Engineer: What surface of the target does the binder cover, and what are the starting sequences?

Analyst: It covers a patch of loops and the edge of a helix on an ASCH domain-containing protein from the Terrabacteria group. All structures and binding outcomes here are computed rather than measured.

Target: MSVRQPWAYAILRLGKDVENRANRKGQDAARKQFAHTGPLLIHASTRTAGPEAWREIERLAPGHPLPALGGSDPATQLGAVIGIVTVHTVHTADACSNSRDDYGYCSRWAQPDAAHLMLTQPRVLAHPIYLPGRLGLWSITDALTLAAISRELA

Starting binder: SKEMKKLLLKAIKVLLKHAGKKVRKVMEKAPFLPLGEVIVRVIKIIEKEIKKASGEEKEKLEEVKTIAQTKPPPFIELLAKVLGLPQ

Structure prediction before any mutation:
Amino acid sequence: MSVRQPWAYAILRLGKDVENRANRKGQDAARKQFAHTGPLLIHASTRTAGPEAWREIERLAPGHPLPALGGSDPATQLGAVIGIVTVHTVHTADACSNSRDDYGYCSRWAQPDAAHLMLTQPRVLAHPIYLPGRLGLWSITDALTLAAISRELA
Amino acid sequence: SKEMKKLLLKAIKVLLKHAGKKVRKVMEKAPFLPLGEVIVRVIKIIEKEIKKASGEEKEKLEEVKTIAQTKPPPFIELLAKVLGLPQ
């Protein structure tokens, strides 16, 4: 799944445990589009989020200096598989019954009007594997690319 | 690293044989783009050449793709030098 930086960094390094996905047809359409549980590769898009994303991360994870994108940390790269997570459940913001605290949703990272992919067990690849991204939930089918990723995960 | 440079130069020669003009256009823009964008654009060019190729040439191009995917900083750095372009 392709994620824009710095959100991919937040998932892998800052404890961002929810990925928000919207669909023009509404939250249920987003939930159905992103209906997946189990292992999920995090591909960092070549496109980055706007300045609002940096401000929001600073607000939600204060005291964590945000490194420059494309620097020495593999979690800051663009255009690559940079990590893996486990998706344990997917629900809509309207159906979010797990208000655990001050955030009103399942996580402080959760957004209104979205499907919430609940993430656990983030792991960064020491050596990112570069490839073009795609929209939505997508599979890597190239055998050599899969072999390179499997080697990094072993 | 000497063995790495030989591997990279072999891959670059194969790439430029099949797509030198297209690769040059990407590399001319490289100082103005993030490394990941440059690499992804180069990988897209390689993938198009793989679809056109067969036999041994296809296998060589698949090896070039793997190198670009797994060794991007030294690959792009050396590619710019071979083309006589700024980094």

Engineer: The first step makes four binder swaps: p.Glu37Ser, p.Ile43Val, p.Ala68Ile and p.Pro72Glu. In helix 3, Glu37 hydrogen-bonds to target Thr46 and Ile43 rests on target Tyr130 and Pro132. In helix 4, Pro72 meets Tyr130 and Ala68 has no steady contact. Does the variant bind more tightly?

Analyst: No, predicted binding is far weaker, with no reliable placement on the target. Trimming Ile43 and adding charge beside the Tyr130 ring may both cost nonpolar contact.

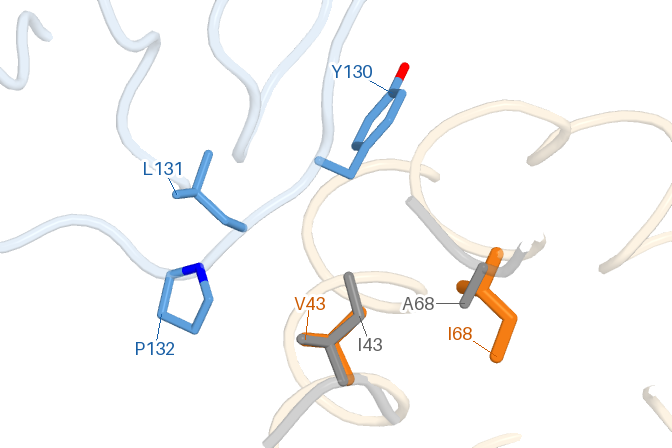
Binder swaps p.Ile43Val and p.Ala68Ile with target Tyr130, Leu131 and Pro132; old side chains are gray, new ones orange and target residues blue. Each close-up shows one of several predicted models, with close polar atoms joined by dashes; only those that persist from model to model count as bonds in the text.

Engineer: Tell me what p.Lys5Glu, p.Ala68Val and p.Pro86Asn do to affinity. The old residues, in helix 1, helix 4 and the tail, make no lasting target contact.

Analyst: They raise predicted affinity greatly, and this becomes the parent, the design that later swaps build on. The new residues don't engage the target either, so contacts leave the gain unexplained.

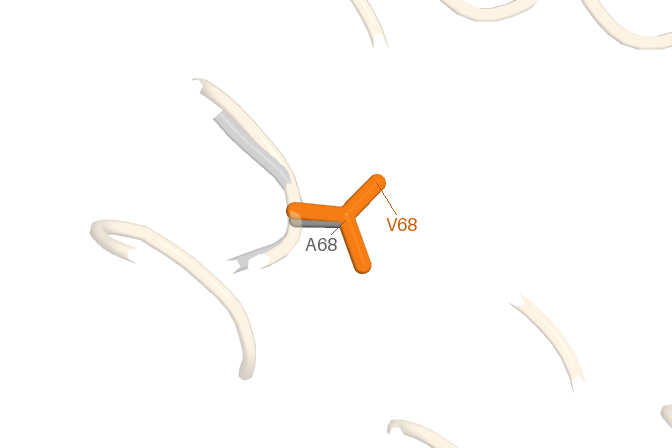
Binder swap p.Ala68Val, with no target residue near enough to draw.

Engineer: Next come p.Lys44Tyr, p.Gln69Glu, p.Thr70Ala and p.Pro72Ala. Lys44 lies against target Pro132, Thr70 grazes target Ile129 and Ala148, and Pro72 meets Tyr130. Gln69 nestles against Tyr130, hydrogen-bonding to its backbone and to target Thr145. How does this fare?

Analyst: Far worse than the parent in the prediction, which finds no dependable pose. Glutamate lacks glutamine's side-chain hydrogen-bond donor, a plausible cause, though the other swaps may contribute.

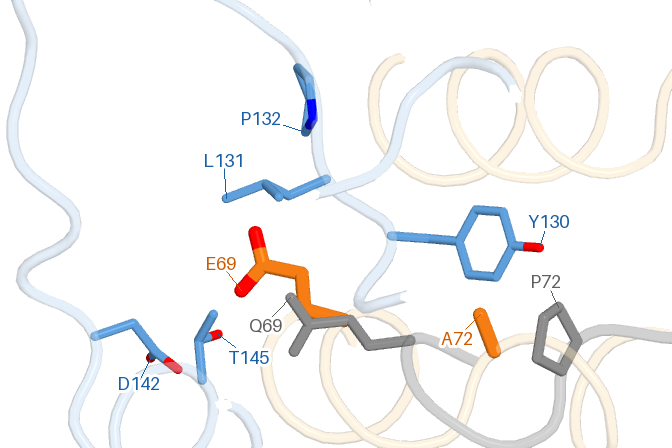
Binder swaps p.Gln69Glu and p.Pro72Ala with target Tyr130, Leu131, Pro132, Asp142 and Thr145.

Engineer: Take p.Gln69Ile and p.Thr70Trp, replacing that hydrogen-bonding glutamine and its lightly touching neighbor. Is binding tighter?

Analyst: No, it is predicted to be much weaker. Trp70 settles against target Ala147, Ala148 and Arg151, and binder Thr66 reaches target Leu144. But Ile69 loses the hydrogen bonds and only skims the target, while binder Ile43 leaves Pro132. Extra packing along the target helix apparently cannot replace the grip on the loop.

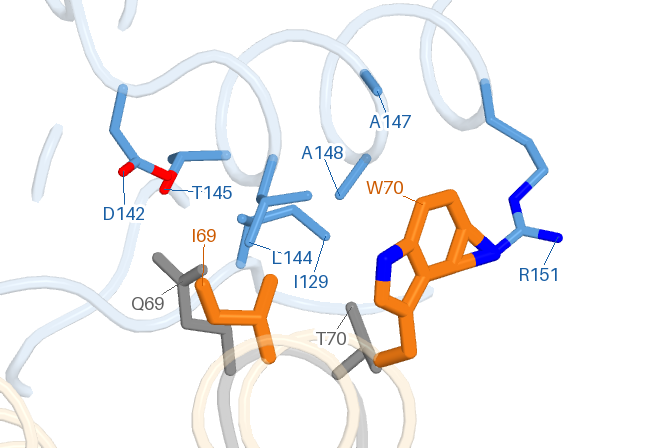
Binder swaps p.Gln69Ile and p.Thr70Trp with target residues including Ile129, Thr145, Ala148 and Arg151.

Engineer: What do p.Gly36Arg, p.Glu37Tyr, p.Ile43Tyr and p.Lys65Arg do to affinity? Gly36 brushes target Thr46, Leu78 and Tyr130, and Glu37 now only grazes Thr46. Ile43 sits on Tyr130 and Pro132, while Lys65 forms a salt bridge with target Asp142.

Analyst: They lower computed affinity sharply. Arg36 hydrogen-bonds to the Thr46 backbone, Arg65 keeps the bridge, Tyr37 hardly engages, and Tyr43 trades Tyr130 for target Leu131. Meanwhile binder Pro34, Ile39 and Val40 lose Leu78, Tyr130 and Thr46, respectively. The added bulk may push helix 3 out of position.

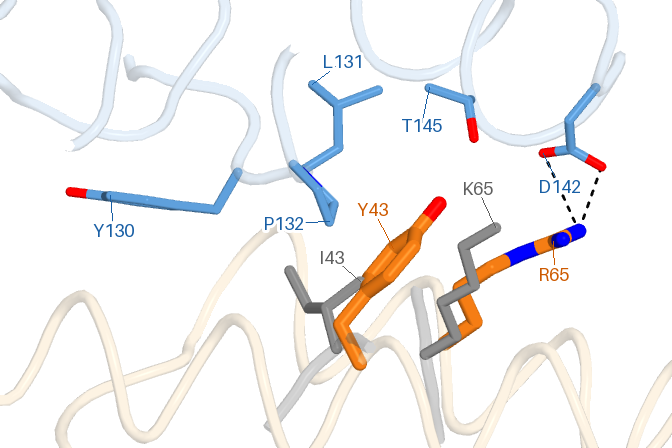
Binder swaps p.Ile43Tyr and p.Lys65Arg with target Tyr130, Leu131, Pro132, Asp142 and Thr145.

Engineer: Describe how p.Glu28Leu, p.Pro31Lys, p.Leu35Lys and p.Ile50Leu fare. These positions in helices 2 and 3 have no regular contact with the target.

Analyst: About equally, by prediction, so the parent stays. The replacements also stay clear of the target, which probably explains the tolerance. Binder Glu62 picks up target Leu144 without evident benefit.

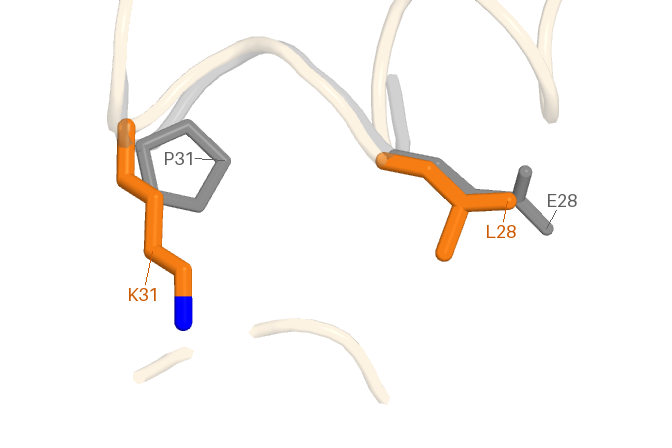
Binder swaps p.Glu28Leu and p.Pro31Lys, with no target residue in drawing range.

Engineer: Now p.Lys65Pro and p.Gln69Ile, at the residues that pair with target Asp142 and bond to Tyr130 and Thr145. Does this bind more tightly than the parent?

Analyst: No, modelled binding is far weaker and the placement uncertain. Neither new side chain can make those polar interactions, and proline, lacking a backbone NH, may also distort helix 4.

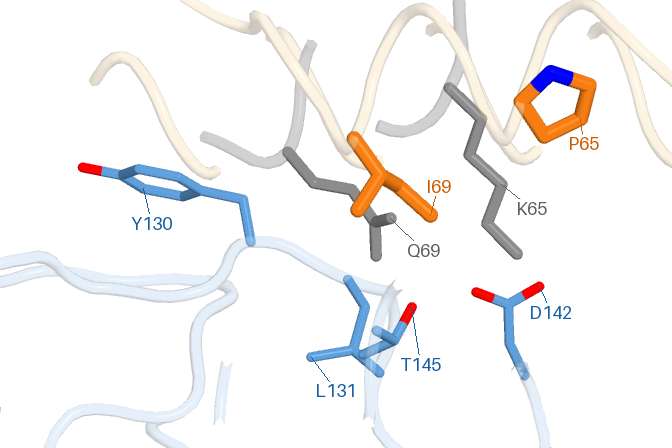
Binder swaps p.Gln69Ile and p.Lys65Pro with target Tyr130, Leu131, Asp142 and Thr145.

Engineer: Tell me the effect of p.Glu37Leu, p.Val40Trp, p.Lys44Val and p.Glu62Phe. Glu37 skims target Thr46, Val40 fits against target Thr46, Gly79 and Pro132, and Lys44 leans on Pro132. Glu62 sits near the like-charged target Asp142.

Analyst: Expected affinity drops steeply, and no trustworthy complex emerges. Tryptophan may be too large for valine's space, outweighing any relief of charge repulsion, but the swaps can't be judged separately.

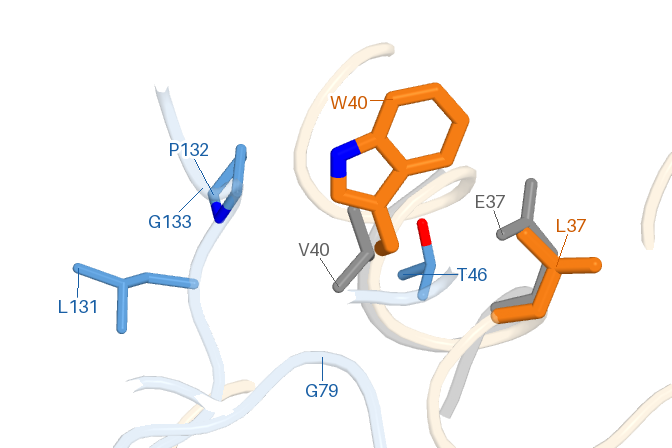
Binder swaps p.Val40Trp and p.Glu37Leu with target Thr46, Gly79, Leu131, Pro132 and Gly133.

Engineer: How about p.Lys17Tyr, p.Pro34Ile, p.Glu37Arg and p.Glu47Met? Lys17 in helix 1 has no steady contact, and Pro34, in a loop, rests on target Leu78. Glu37 and Glu47 just brush target Thr46 and Pro132, respectively.

Analyst: This is predicted to fare better and becomes the parent. Arg37 hydrogen-bonds to the Thr46 backbone and lies along Thr46 and Leu78, while Met47 covers Pro132. Ile34 keeps Leu78, and Tyr17 stays off the interface. Arginine can donate to a backbone carbonyl, and methionine suits proline's nonpolar ring, so both plausibly help.

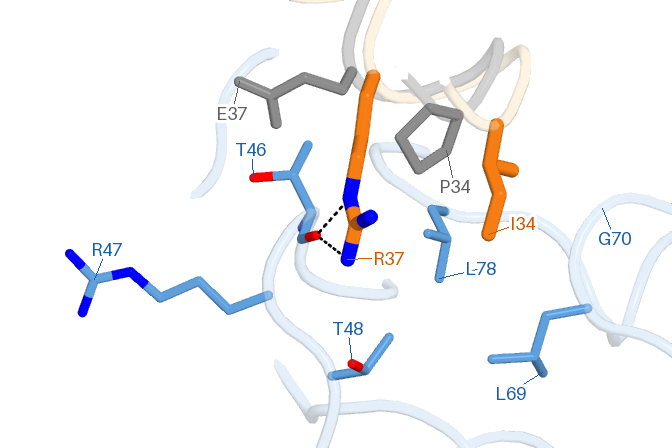
Binder swaps p.Glu37Arg and p.Pro34Ile with target residues including Thr46, Arg47, Leu69 and Leu78.

Engineer: Consider p.Arg37Gln, p.Val40Ile, p.Lys65Arg and p.Thr70Ser. Arg37 has those new contacts, Val40 meets target Thr46, Gly79 and Pro132, Lys65 bridges to Asp142, and Thr70 grazes Ile129 and Ala148. Is binding tighter?

Analyst: No, it is computed to be much weaker. Gln37 touches Thr46 without the hydrogen bond, and Ile40 exchanges Thr46 for Leu131. Arg65 retains the bridge and Ser70 remains peripheral. Binder Leu33 takes over Leu78 from Ile34, and Ile43 loses Pro132, suggesting that even modest swaps can unseat helix 3.

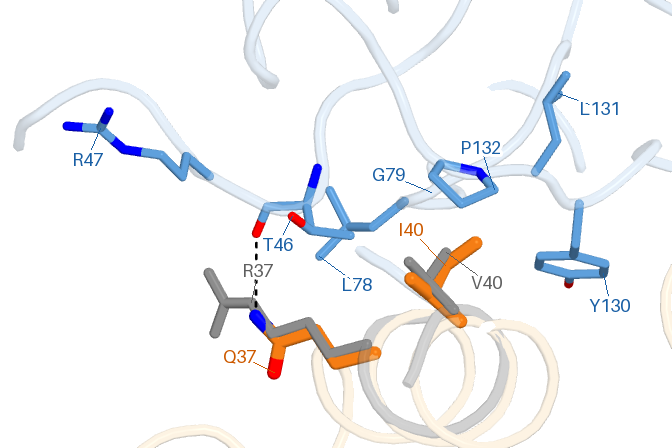
Binder swaps p.Val40Ile and p.Arg37Gln with target residues including Thr46, Leu78, Gly79 and Pro132.

Engineer: What happens to affinity with p.Glu62His and p.Gln69Asn? Glu62 is near target Asp142, and Gln69 bonds to target Tyr130 and Thr145.

Analyst: Predicted affinity falls a long way. His62 makes no steady contact, and binder Ile34 and Gly36 gain contacts with target Leu69 and Gln77, respectively. Asn69 still bonds to the Tyr130 backbone, but the backbone-to-backbone bond and the Thr145 link disappear. Asparagine, one carbon shorter, probably cannot span loop and helix.

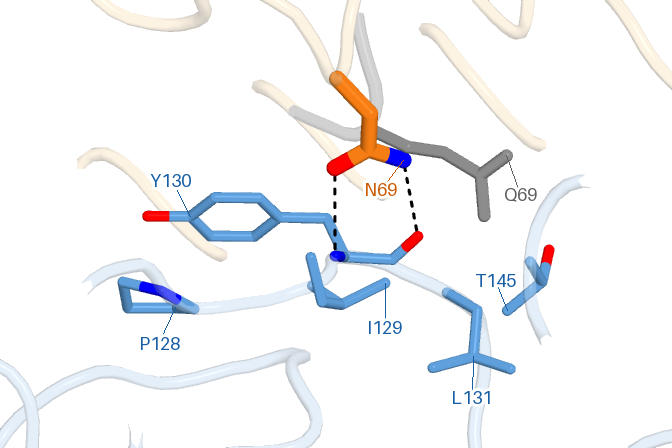
Binder swap p.Gln69Asn with target Pro128, Ile129, Tyr130, Leu131 and Thr145.

Engineer: Then p.Arg37Glu and p.Met47Glu restore the glutamates where arginine holds target Thr46 and Leu78 and methionine covers Pro132. How does that compare with the parent?

Analyst: It fares worse in the prediction. Both glutamates make only glancing contact, and binder Glu62 is no longer close to Asp142. This supports Arg37 and Met47 as a useful pair, without showing which matters more.

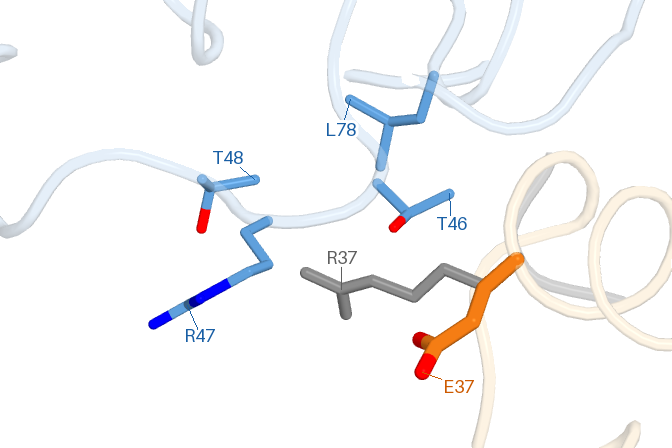
Binder swap p.Arg37Glu with target Thr46, Arg47, Thr48 and Leu78.

Engineer: Do p.Arg37Lys, p.Val40Ile, p.Gln69Met and p.Pro72Glu tighten binding? Arg37 and Val40 both meet target Thr46, Gln69 bonds to Tyr130 and Thr145, and Pro72 rests on Tyr130.

Analyst: No, predicted binding is far weaker. Ile40 adds target Tyr130 and Leu131, and binder Lys71 reaches Tyr130 as Glu72 lets go. However, Lys37 lacks arginine's hydrogen bond, Met69 keeps only its backbone one, and the binder's Lys65 bridge and Ile34 contact with Leu78 vanish. Added packing seems a poor exchange for these interactions.

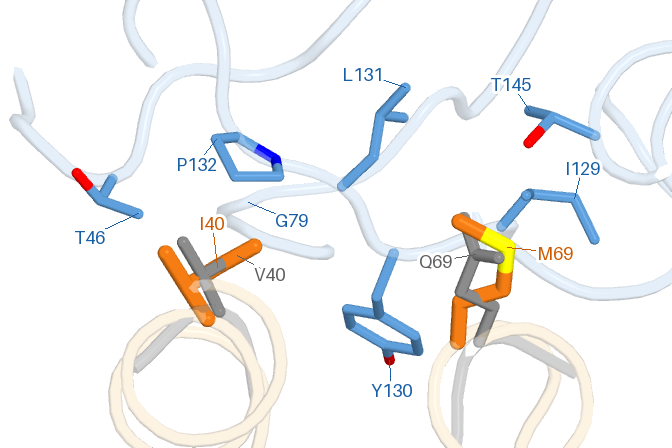
Binder swaps p.Val40Ile and p.Gln69Met with target residues including Thr46, Tyr130, Pro132 and Thr145.

Engineer: Tell me what p.Gly36Trp and p.Thr70Ser do to affinity. Gly36 lightly touches target Thr46, Leu78 and Tyr130, as Thr70 does Ile129 and Ala148.

Analyst: They lower modelled affinity greatly, leaving no convincing pose. Glycine may let helix 3 approach closely, which would fit the earlier result with arginine there, though Ser70 could share the blame.

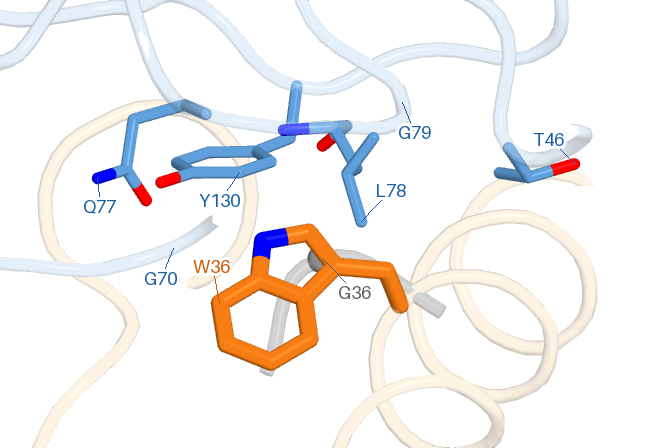
Binder swap p.Gly36Trp with target residues including Thr46, Leu78, Gly79 and Tyr130.

Engineer: How do p.Ile34Met and p.Pro72Gly fare? Ile34 lies on target Leu78, and Pro72 on target Tyr130.

Analyst: Better, according to the prediction, and both enter the parent. Met34 reaches target Leu69 as well as Leu78, although binder Arg37 gives up Leu78. Gly72 only grazes Tyr130, but binder Pro73 now rests against it. Methionine's reach may suit the leucine pair, and glycine may make room for Pro73; either could explain the gain.

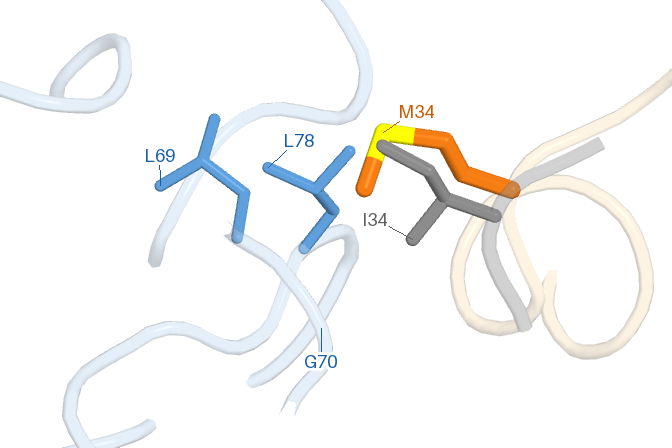
Binder swap p.Ile34Met with target Leu69, Gly70 and Leu78.

Engineer: Now p.Ile43Phe, p.Glu62Phe, p.Gln69Tyr and p.Pro73Gln. Ile43, Gln69 and Pro73 all contact target Tyr130, with Ile43 also on Pro132 and Gln69 bonded to Thr145. Glu62 is near Asp142. Is binding tighter?

Analyst: No, it is expected to be far weaker, with no reliable docking. The new rings may crowd the Tyr130 loop, and tyrosine is unlikely to reproduce glutamine's bonds.

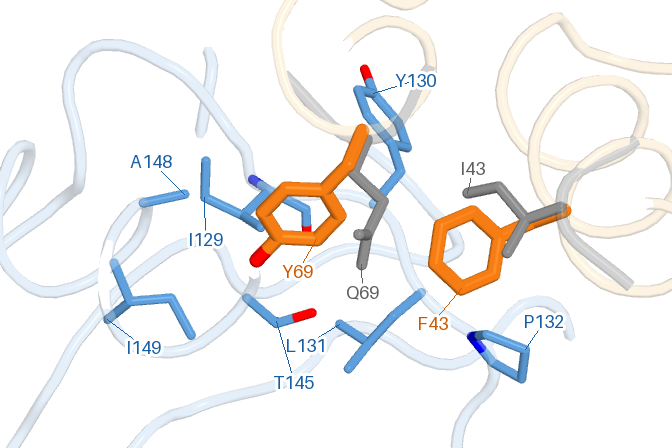
Binder swaps p.Gln69Tyr and p.Ile43Phe, laid onto the parent's pose, with target residues including Tyr130, Pro132 and Thr145.

Engineer: Which design comes out best overall?

Analyst: The current parent, with a confidently modelled interface and far stronger predicted binding than the start. It carries p.Lys5Glu, p.Lys17Tyr, p.Pro34Met, p.Glu37Arg, p.Glu47Met, p.Ala68Val, p.Pro72Gly and p.Pro86Asn.

Final binder: SKEMEKLLLKAIKVLLYHAGKKVRKVMEKAPFLMLGRVIVRVIKIIMKEIKKASGEEKEKLEEVKTIVQTKGPPFIELLAKVLGLNQ

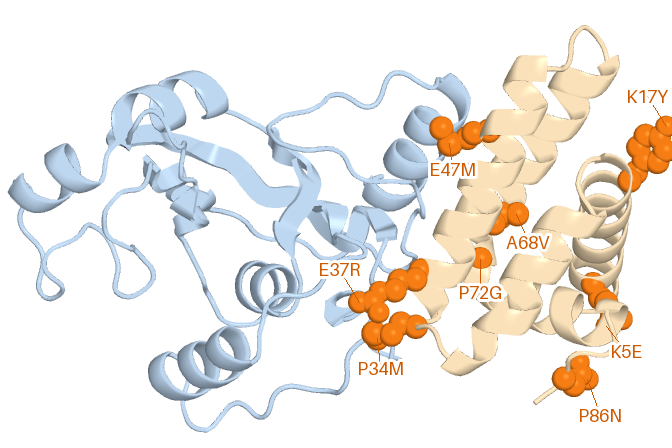
The final complex, with the target pale blue, the binder pale orange and side chains that differ from the start as orange spheres.

Engineer: So what does this target want from a binder?

Analyst: The predictions favor close nonpolar packing around target Tyr130 and Pro132, supplied by binder Ile39, Val40, Ile43, Met47, Pro73 and the stem of Lys44. They also favor a flexible hydrophobic residue at binder position 34 for target Leu69 and Leu78. The preferred polar partners are binder Gln69 for the Tyr130 backbone and Thr145, Arg37 for the Thr46 backbone, and Lys65 for Asp142.

They argue against extra bulk at binder positions 36, 40 and 43, restoring glutamate at both 37 and 47, and replacing Gln69. Every swap always came with others, so these preferences are inferences, and one large predicted gain arose from positions with no steady target contact.